# Substitutions in a minibinder against a HEPN domain-containing protein

The target was a HEPN domain-containing protein from Actinomycetota.

Target sequence: MSRGTGRTKRCGTEDAARRLEDARQFLEVAERTTAPGYGDVVATNAIHAAIAAADVICCLRLGRRSNDGNHRVAVDLLRQVDAQLANHLRRALDHKQQAAYESRDLSDRDAAACVEQARRLYRSAQEAVAGKRPRAT

Starting binder sequence: MMSKKEAIKKLKKIRKKASSSKSLSLKLLANFLSYVINKISKSTTLEELKKHYEYGDFVYNEVEKELKK

Co-folded model of the target and the binder:
Amino acid sequence: MSRGTGRTKRCGTEDAARRLEDARQFLEVAERTTAPGYGDVVATNAIHAAIAAADVICCLRLGRRSNDGNHRVAVDLLRQVDAQLANHLRRALDHKQQAAYESRDLSDRDAAACVEQARRLYRSAQEAVAGKRPRAT
Amino acid sequence: MMSKKEAIKKLKKIRKKASSSKSLSLKLLANFLSYVINKISKSTTLEELKKHYEYGDFVYNEVEKELKK
């Protein structure tokens, strides 16, 4: 029965607002510092933005988020809320994991993909904080 | 014409300012400066060094912009 021990922590609306501001700043820095040959550091900040955005959504929808550094748990929690958003997060993490596994710097193209996926998660987190819902006619 | 040592010293100085701020953006830019410092340190050609000097100047200016806010 070791599953879940110390892997998540409770959070609510106030925590979500703080994490949304974190996500905004991570994403802003990633976008401002994009440059040829610096994909690793750009992607690192983009991935931090993506995790922070996932935390927002999980706090608001589940009342809990992953503990810091538990990226797989972050994906699993987000999947309970929205599988497509969880896929965006997983794909961003996969780019960095694959580059590390191959002992190479992350390409500019893969870093741009991380930024794009972080941007989508950030938009969804913004909508969740604002109380926006999927459309109904 | 700036040596590696001089360039790294310049970047470390502004990194110290950025890292001591309460601003998350400045702390993140300080981390970026560490990346640039490492790349300058590891450069083995003049072409590599010039590239990283230019990016270091760019990040330096971004830190200065944030410090003025």
């Amino acid at each position: 029965m070791s599953r879940g021990t110390g892997r998540t922590k409770r959070c609510g609306t106030e925590d979500a607002a703080r994490r949304l501001e974190d996500a905004r700043q991570f994403l802003e820095v990633a976008e401002r510092t994009t440059a040829p040959g610096y994909g690793d550091v750009v992607a690192t900040n983009a991935i931090h933005a993506a995790i922070a955005a996932a935390d927002v959504i999980c706090c608001l929808r589940l009342g809990r988020r992953s503990n810091d550094g538990n990226h797989r748990v972050a994906v699993d929690l987000l999947r309970q809320v929205d599988a497509q958003l969880a896929n965006h997060l997983r794909r961003a993490l996969d780019h960095k994991q694959q580059a590390a596994y191959e002992s190479r710097d992350l390409s500019d193209r893969d870093a741009a993909a991380c930024v794009e996926q972080a941007r989508r998660l950030y938009r969804s987190a913004q909508e969740a904080v604002a109380g926006k819902r999927p459309r109904a006619t | 014409m700036m040596s590696k040592k001089e360039a790294i010293k310049k970047l470390k100085k502004i990194r110290k300012k950025a890292s001591s701020s309460k601003s998350l953006s400045l702390k993140l830019l300080a981390n970026f400066l560490s990346y640039v410092i490492n790349k300058i340190s590891k450069s083995t050609t003049l072409e590599e060094l010039k590239k990283h000097y230019e990016y270091g100047d760019f990040v330096y200016n971004e830190v200065e912009k944030e410090l003025k806010k």

All structures and binding outcomes described here were computed rather than measured.

## L29V

The first variant carried L29V, in the binder's second helix, and ranked worse than the starting design. Leu29 had only grazed the target's Val29 and Thr33, and the variant could not be placed reliably on the target. Valine is shorter and less suited to a helix, which may have mattered more than those light contacts.

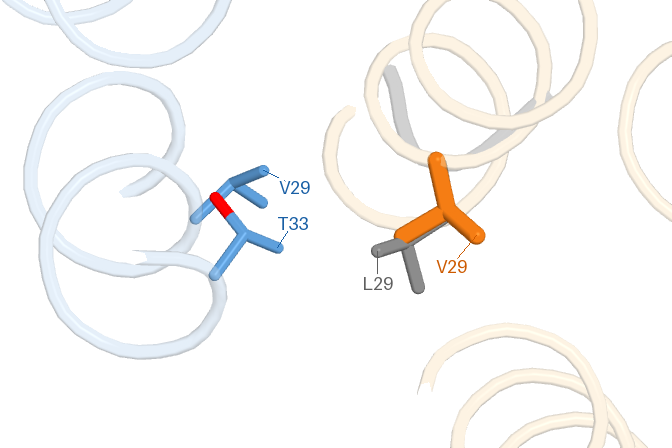
L29V overlaid on the earlier pose, with the old side chain in gray, the new one in orange, and target Val29 and Thr33 in blue. In every panel, a dashed line is a polar contact in that particular model; the description keeps to bonds found in a majority of the models.

## H52W

H52W, in the third helix, was predicted to bind far more weakly. His52 had rested against the target's Tyr38 and hydrogen-bonded to it. No dependable complex emerged with tryptophan, whose larger ring system may not have fitted the same space or offered the same bond geometry.

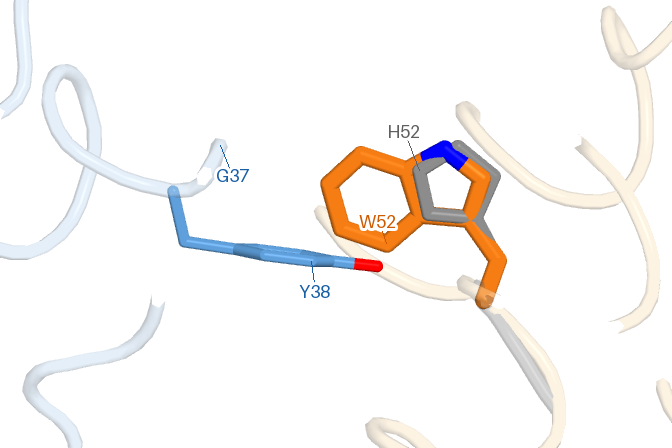
H52W overlaid on the earlier pose, beside target Gly37 and Tyr38.

## K39L and E66Q

Together, K39L in the second helix and E66Q in the third came out behind in the prediction. Lys39 had leaned on target Tyr38, while Glu66 had formed a salt bridge with target Arg32, despite lying near the target's negatively charged Glu28. Neutralizing Glu66 would remove that bridge, but the variant's placement was uncertain and neither substitution could be blamed alone.

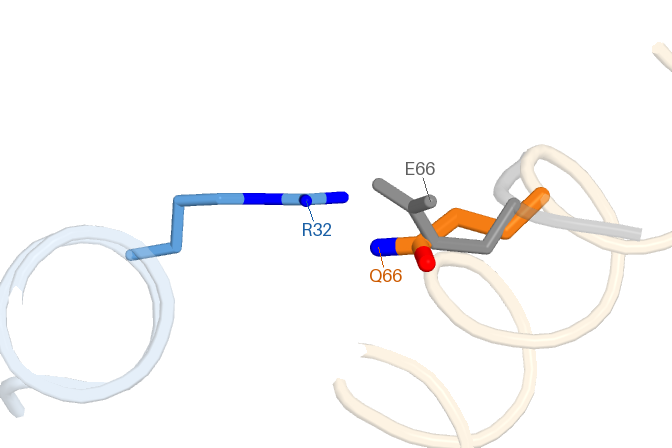
E66Q overlaid on the earlier pose, beside target Arg32.

## S25I

S25I, in the second helix, was predicted to bind much more tightly and became the current lead. Ser25 had hydrogen-bonded to target Gln25. Isoleucine instead nestled against both Gln25 and Val29 of the target, and covering this partly nonpolar patch was probably worth more than the polar bonding. Elsewhere, binder Phe32 shifted from target Val29 to Tyr38, and binder Phe58 eased away from target Arg32.

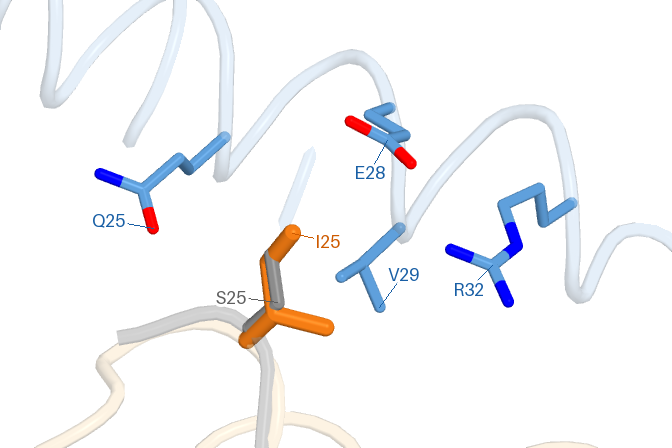
S25I with target Gln25, Glu28, Val29 and Arg32.

## Y35K and K39R

Combining Y35K and K39R in the second helix was computed to be strongly unfavorable. The contacts offered little explanation. Lys35 touched target Val41 as tyrosine had, and Arg39 reproduced the interactions of Lys39 in the current lead: a hydrogen bond to the target's Gly37 backbone, contact with Tyr38 and a salt bridge with Asp105. A flexible lysine may have covered Val41 less well than a ring.

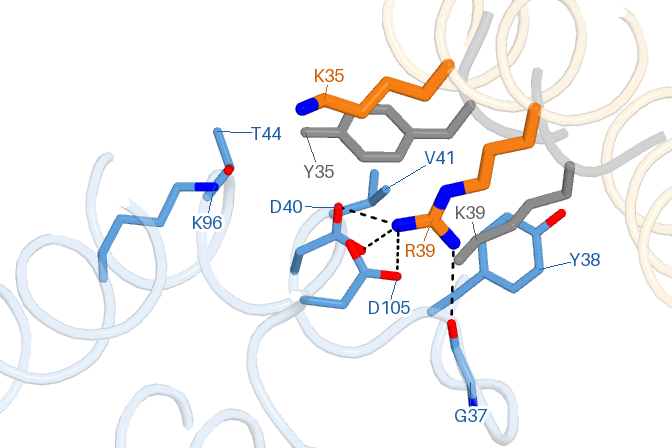
Y35K and K39R with target residues including Gly37, Tyr38, Val41 and Asp105.

## Y55L

With Y55L in the third helix, the binder ranked far worse. Tyr55 had lain across the target's Thr33, Ala35 and Tyr38 and hydrogen-bonded to the Thr33 backbone. The prediction gave no trustworthy arrangement for the variant, but leucine's short, branched side chain may have fitted this surface poorly.

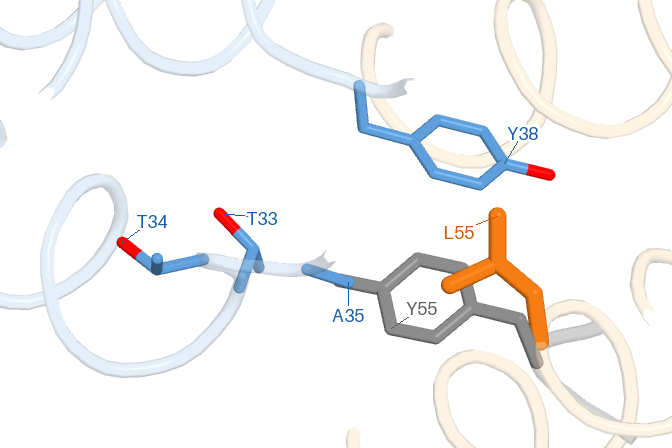
Y55L overlaid on the earlier pose, with target Thr33, Thr34, Ala35 and Tyr38.

## F58E

F58E, also in the third helix, was predicted to be harmful. Phe58 had only brushed target Arg32, and glutamate found no lasting partner on the target. Putting an acid near an arginine was not enough to produce a salt bridge.

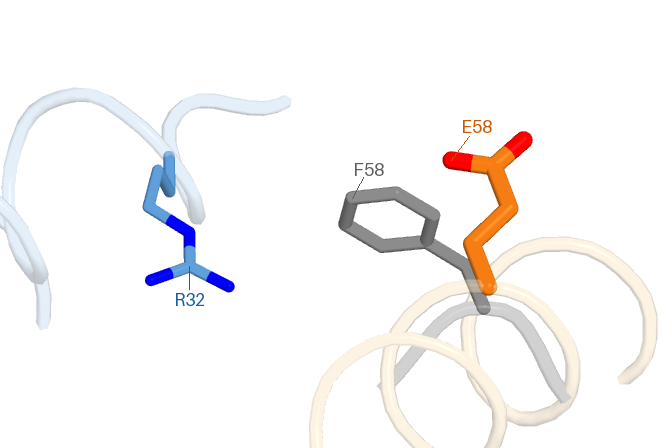
F58E beside target Arg32.

## F32Y and V36A

The second-helix pair F32Y and V36A came out far behind in the prediction. Phe32 had sat among the target's Thr33, Tyr38, Val41 and Val42. Tyrosine exchanged Tyr38 for the target's Val29 and Asn45, and hydrogen-bonded to Thr33, Asn45 and the Val41 backbone. Ala36 kept little of valine's contact with Tyr38. Binder Tyr35 also gained a hydrogen bond to target Asp105, while Lys39 lost its bond to target Gly37.

Burying a hydroxyl may have cost more than its bonds repaid, or alanine may have left Tyr38 too exposed. The variant could not separate these possibilities.

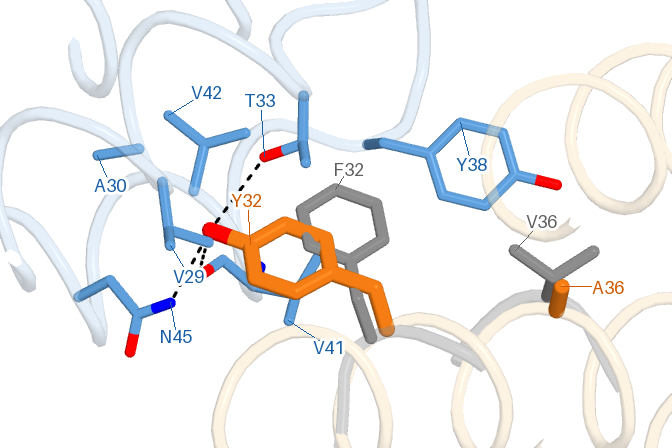
F32Y and V36A with target residues including Thr33, Tyr38, Val41 and Asn45.

## S41R

S41R, in the second helix, ranked better and joined S25I in the current lead. Neither serine nor arginine touched the target consistently, so direct contacts did not explain the gain. Arginine's greater preference for helices was one possible cause.

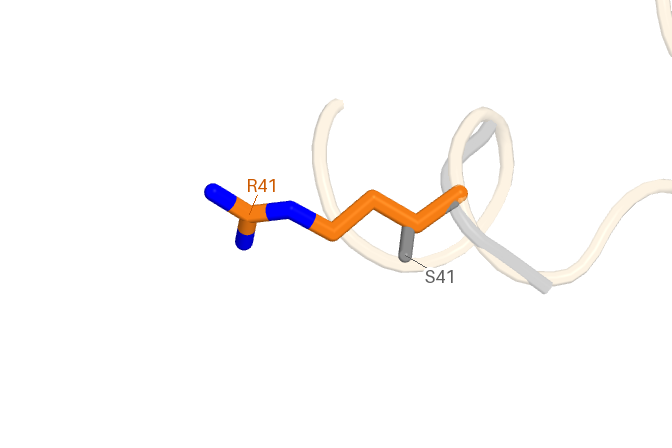
S41R, with no target residue close enough to be drawn.

## L28F

The prediction for L28F, in the second helix, was much weaker binding. Leu28 had fitted against the target's Phe26 and Val29, whereas phenylalanine kept only Phe26. Other binder residues were affected too: Phe32 moved from target Tyr38 to Val29 and Asn45, Lys39 lost its bond to target Gly37, and Tyr55 no longer pressed against target Thr33. The bulkier ring seemed to nudge the whole interface out of place.

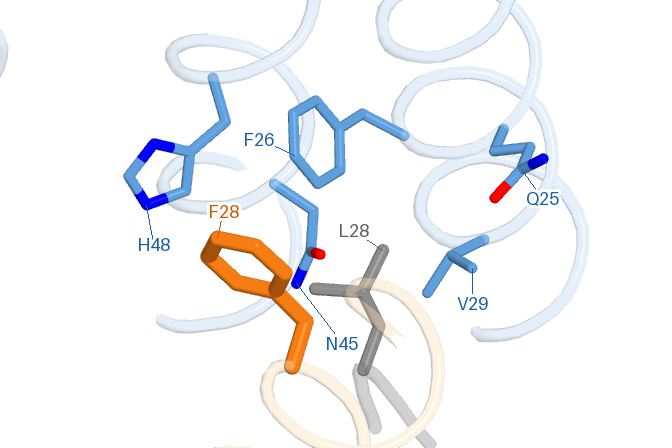
L28F with target residues including Phe26, Val29 and Asn45.

## E48S

E48S, in the third helix, was predicted to be harmless but was not kept. Neither side chain had a persistent partner on the target, consistent with a charge that contributed little to the interface.

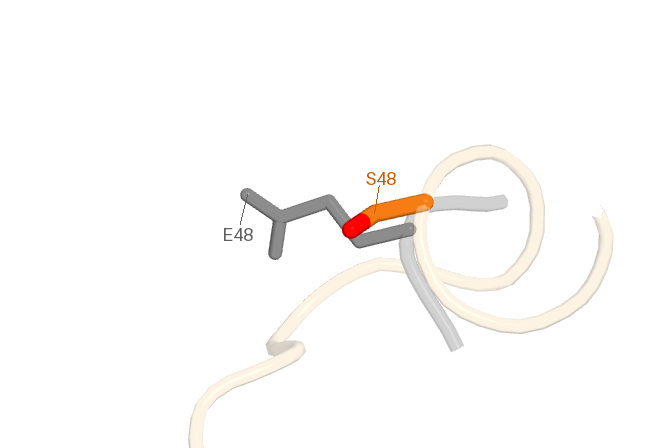
E48S, with no target residue near enough to show.

## Y35M

Y35M was computed to be highly unfavorable. In the current lead, Tyr35 spanned the target's Tyr38 and Val41, but methionine reached only Val41. Binder Phe32 again left target Tyr38 for Val29 and Asn45, and Lys39 lost its bond to target Gly37. The broad tyrosine ring may have helped seat this part of the helix.

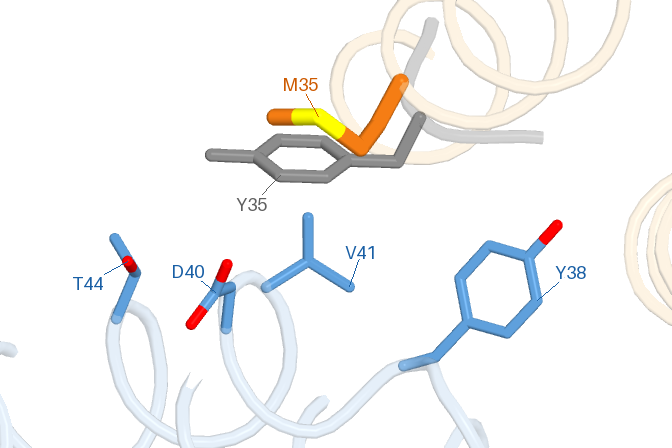
Y35M with target Tyr38, Asp40, Val41 and Thr44.

## I25M and Y55M

A variant with both I25M and Y55M ranked about level with the current lead, which stayed in place. Met25 kept isoleucine's contacts, reached target Glu28 and added a backbone hydrogen bond with target Gln25. Met55 retained only target Tyr38 among tyrosine's partners. Binder Leu29 and Phe58 settled against target Val29 and Arg32, respectively, while Phe32 lost target Val42 and Glu66 left target Glu28 and Arg32.

Gains at position 25 may have offset losses at 55, or flexible methionine may have fitted where leucine had not.

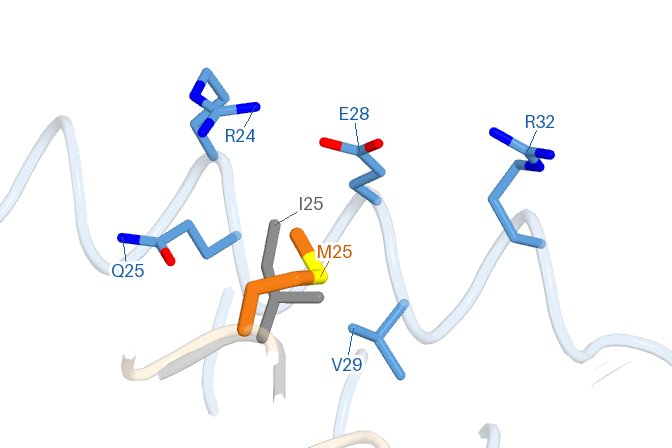
I25M with target residues including Gln25, Glu28 and Val29.

## L29F

L29F was computed to be neutral and was not carried forward. Where leucine had made only glancing contact, phenylalanine lay against the target's Arg32 and Thr33, and binder Ile25 gained a backbone hydrogen bond with target Gln25. The position evidently had room for a ring, though the added contact brought no predicted benefit.

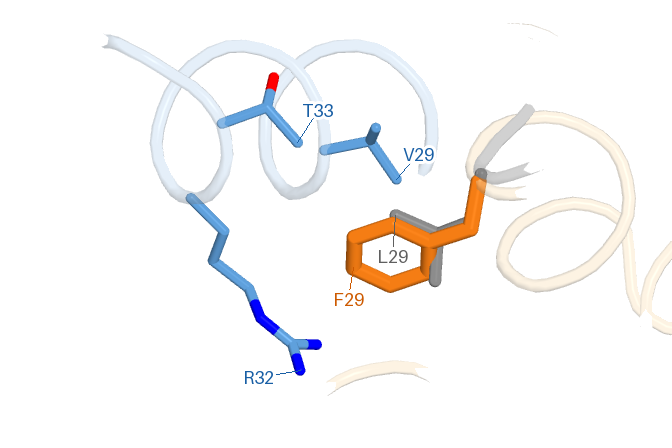
L29F with target Val29, Arg32 and Thr33.

## V36L

V36L came out roughly even in the prediction, leaving the current lead unchanged. Leucine touched target Tyr38 just as valine had. Binder Lys51 gained contact with that tyrosine, while Lys39 lost its own along with its bond to target Gly37. These small rearrangements may have canceled out.

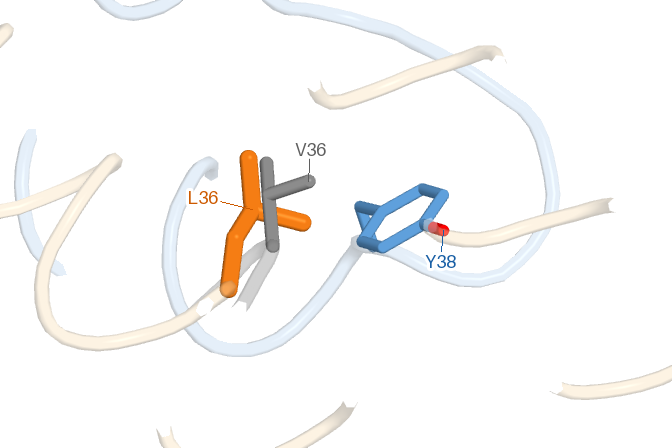
V36L beside target Tyr38.

## Y35I

Y35I was predicted to be very harmful. Isoleucine still touched the target's Tyr38 and Val41, so a loss of partners could not account for it. Taken with Y35M, this suggested that hydrophobicity was insufficient here, and that tyrosine's flat ring, its hydroxyl or both mattered.

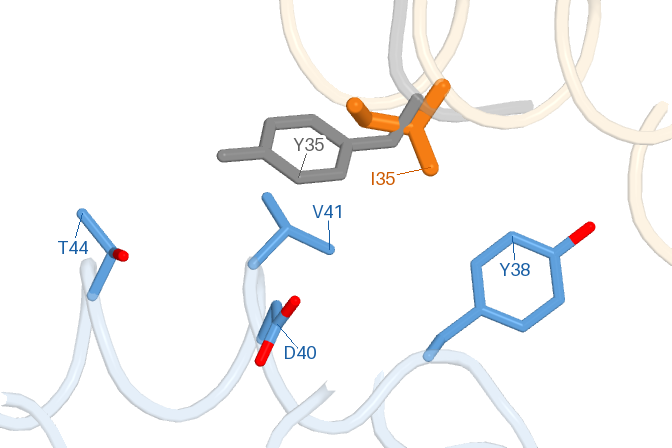
Y35I with target Tyr38, Asp40, Val41 and Thr44.

## Y55F

Y55F made no appreciable difference to predicted binding and was not adopted. Phenylalanine lost the hydrogen bond to the target's Thr33 backbone but still covered Thr33, Ala35 and Tyr38. Set against Y55L, this implied that the ring supplied most of what Tyr55 contributed.

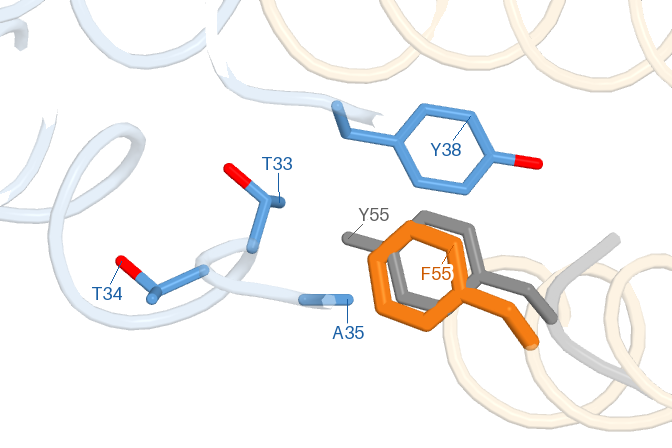
Y55F with target Thr33, Thr34, Ala35 and Tyr38.

## K39R

On its own, K39R ranked worse. Arginine preserved the interactions with target Gly37 and Tyr38 but this time lost the salt bridge to target Asp105, so lysine's geometry may have suited the site better. The earlier pairing with Y35K had fallen further even with that bridge intact, suggesting that losing Tyr35 caused much of that larger drop.

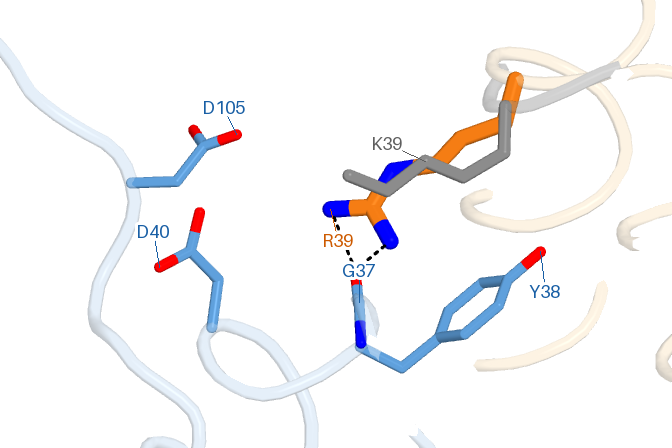
K39R with target Gly37, Tyr38, Asp40 and Asp105.

## F32A and Y53Q

F32A in the second helix and Y53Q in the third came out ahead in the prediction, and both entered the current lead. Ala32 only skimmed the target's Thr33 and Val41, and position 53 had no stable target contact before or after. However, binder Tyr35 gained a hydrogen bond to target Asp40, Lys51 met target Tyr38, and Phe58 closed onto target Arg32. Binder Val36 and Lys39 drew away from Tyr38, and Lys39 lost its bond to target Gly37.

Removing a bulky ring may have let the helices settle more favorably, but neither substitution was tested alone.

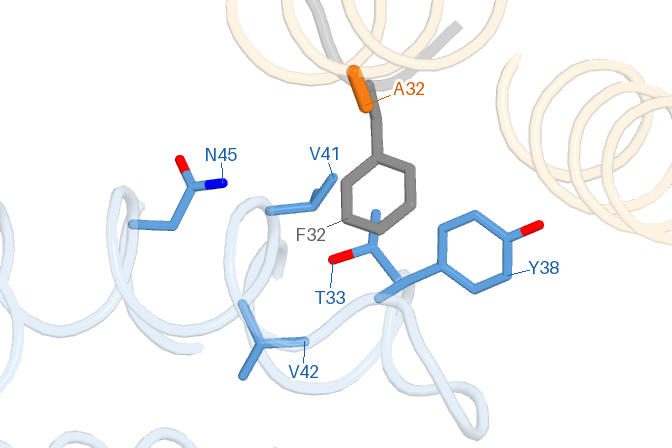
F32A with target Thr33, Tyr38, Val41, Val42 and Asn45.

## The final design: S25I, F32A, S41R and Y53Q

The best design overall carried these four substitutions. It ranked far better than the start, and its interface was predicted with confidence.

Final binder sequence: MMSKKEAIKKLKKIRKKASSSKSLILKLLANALSYVINKIRKSTTLEELKKHQEYGDFVYNEVEKELKK

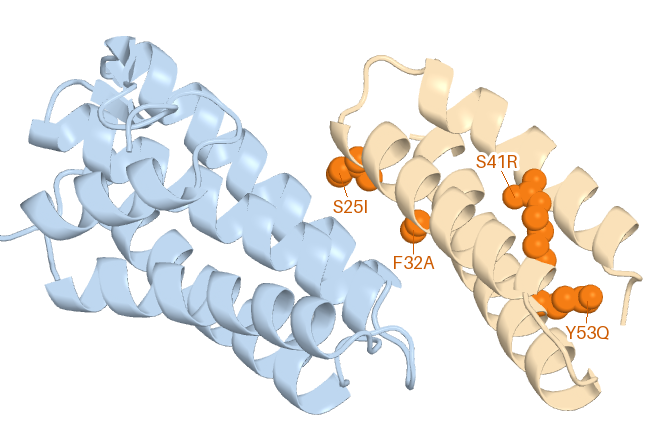
The final complex, with the target in pale blue, the binder in pale orange and side chains that differ from the start as orange spheres.

## What this target wants from a binder

The predictions favored aliphatic side chains over the target helix bearing Gln25, Phe26 and Val29. Binder Leu24, Ile25 and Leu28 covered this patch, and replacing serine with isoleucine at 25 gave the one large gain.

Around the target's Tyr38, the predictions favored rings: tyrosine at binder position 35, histidine at 52, and tyrosine or phenylalanine at 55, where methionine was tolerated in company with I25M. Charge pairs completed the modeled interface, with binder Lys39 facing target Asp105 and binder Glu62 and Glu66 facing target Arg32, although neither glutamate was tested alone. Arginine at 41 and the pairing of Ala32 with Gln53 were also favored, perhaps through indirect effects.

The substitutions to avoid, by these predictions, were larger rings at 28 and 52, nonaromatic replacements for Tyr35, leucine at 55, valine at 29, arginine at 39, glutamate at 58, and F32Y combined with V36A. Across the series, a well-matched shape appeared to count for more than extra bulk or extra hydrogen bonds.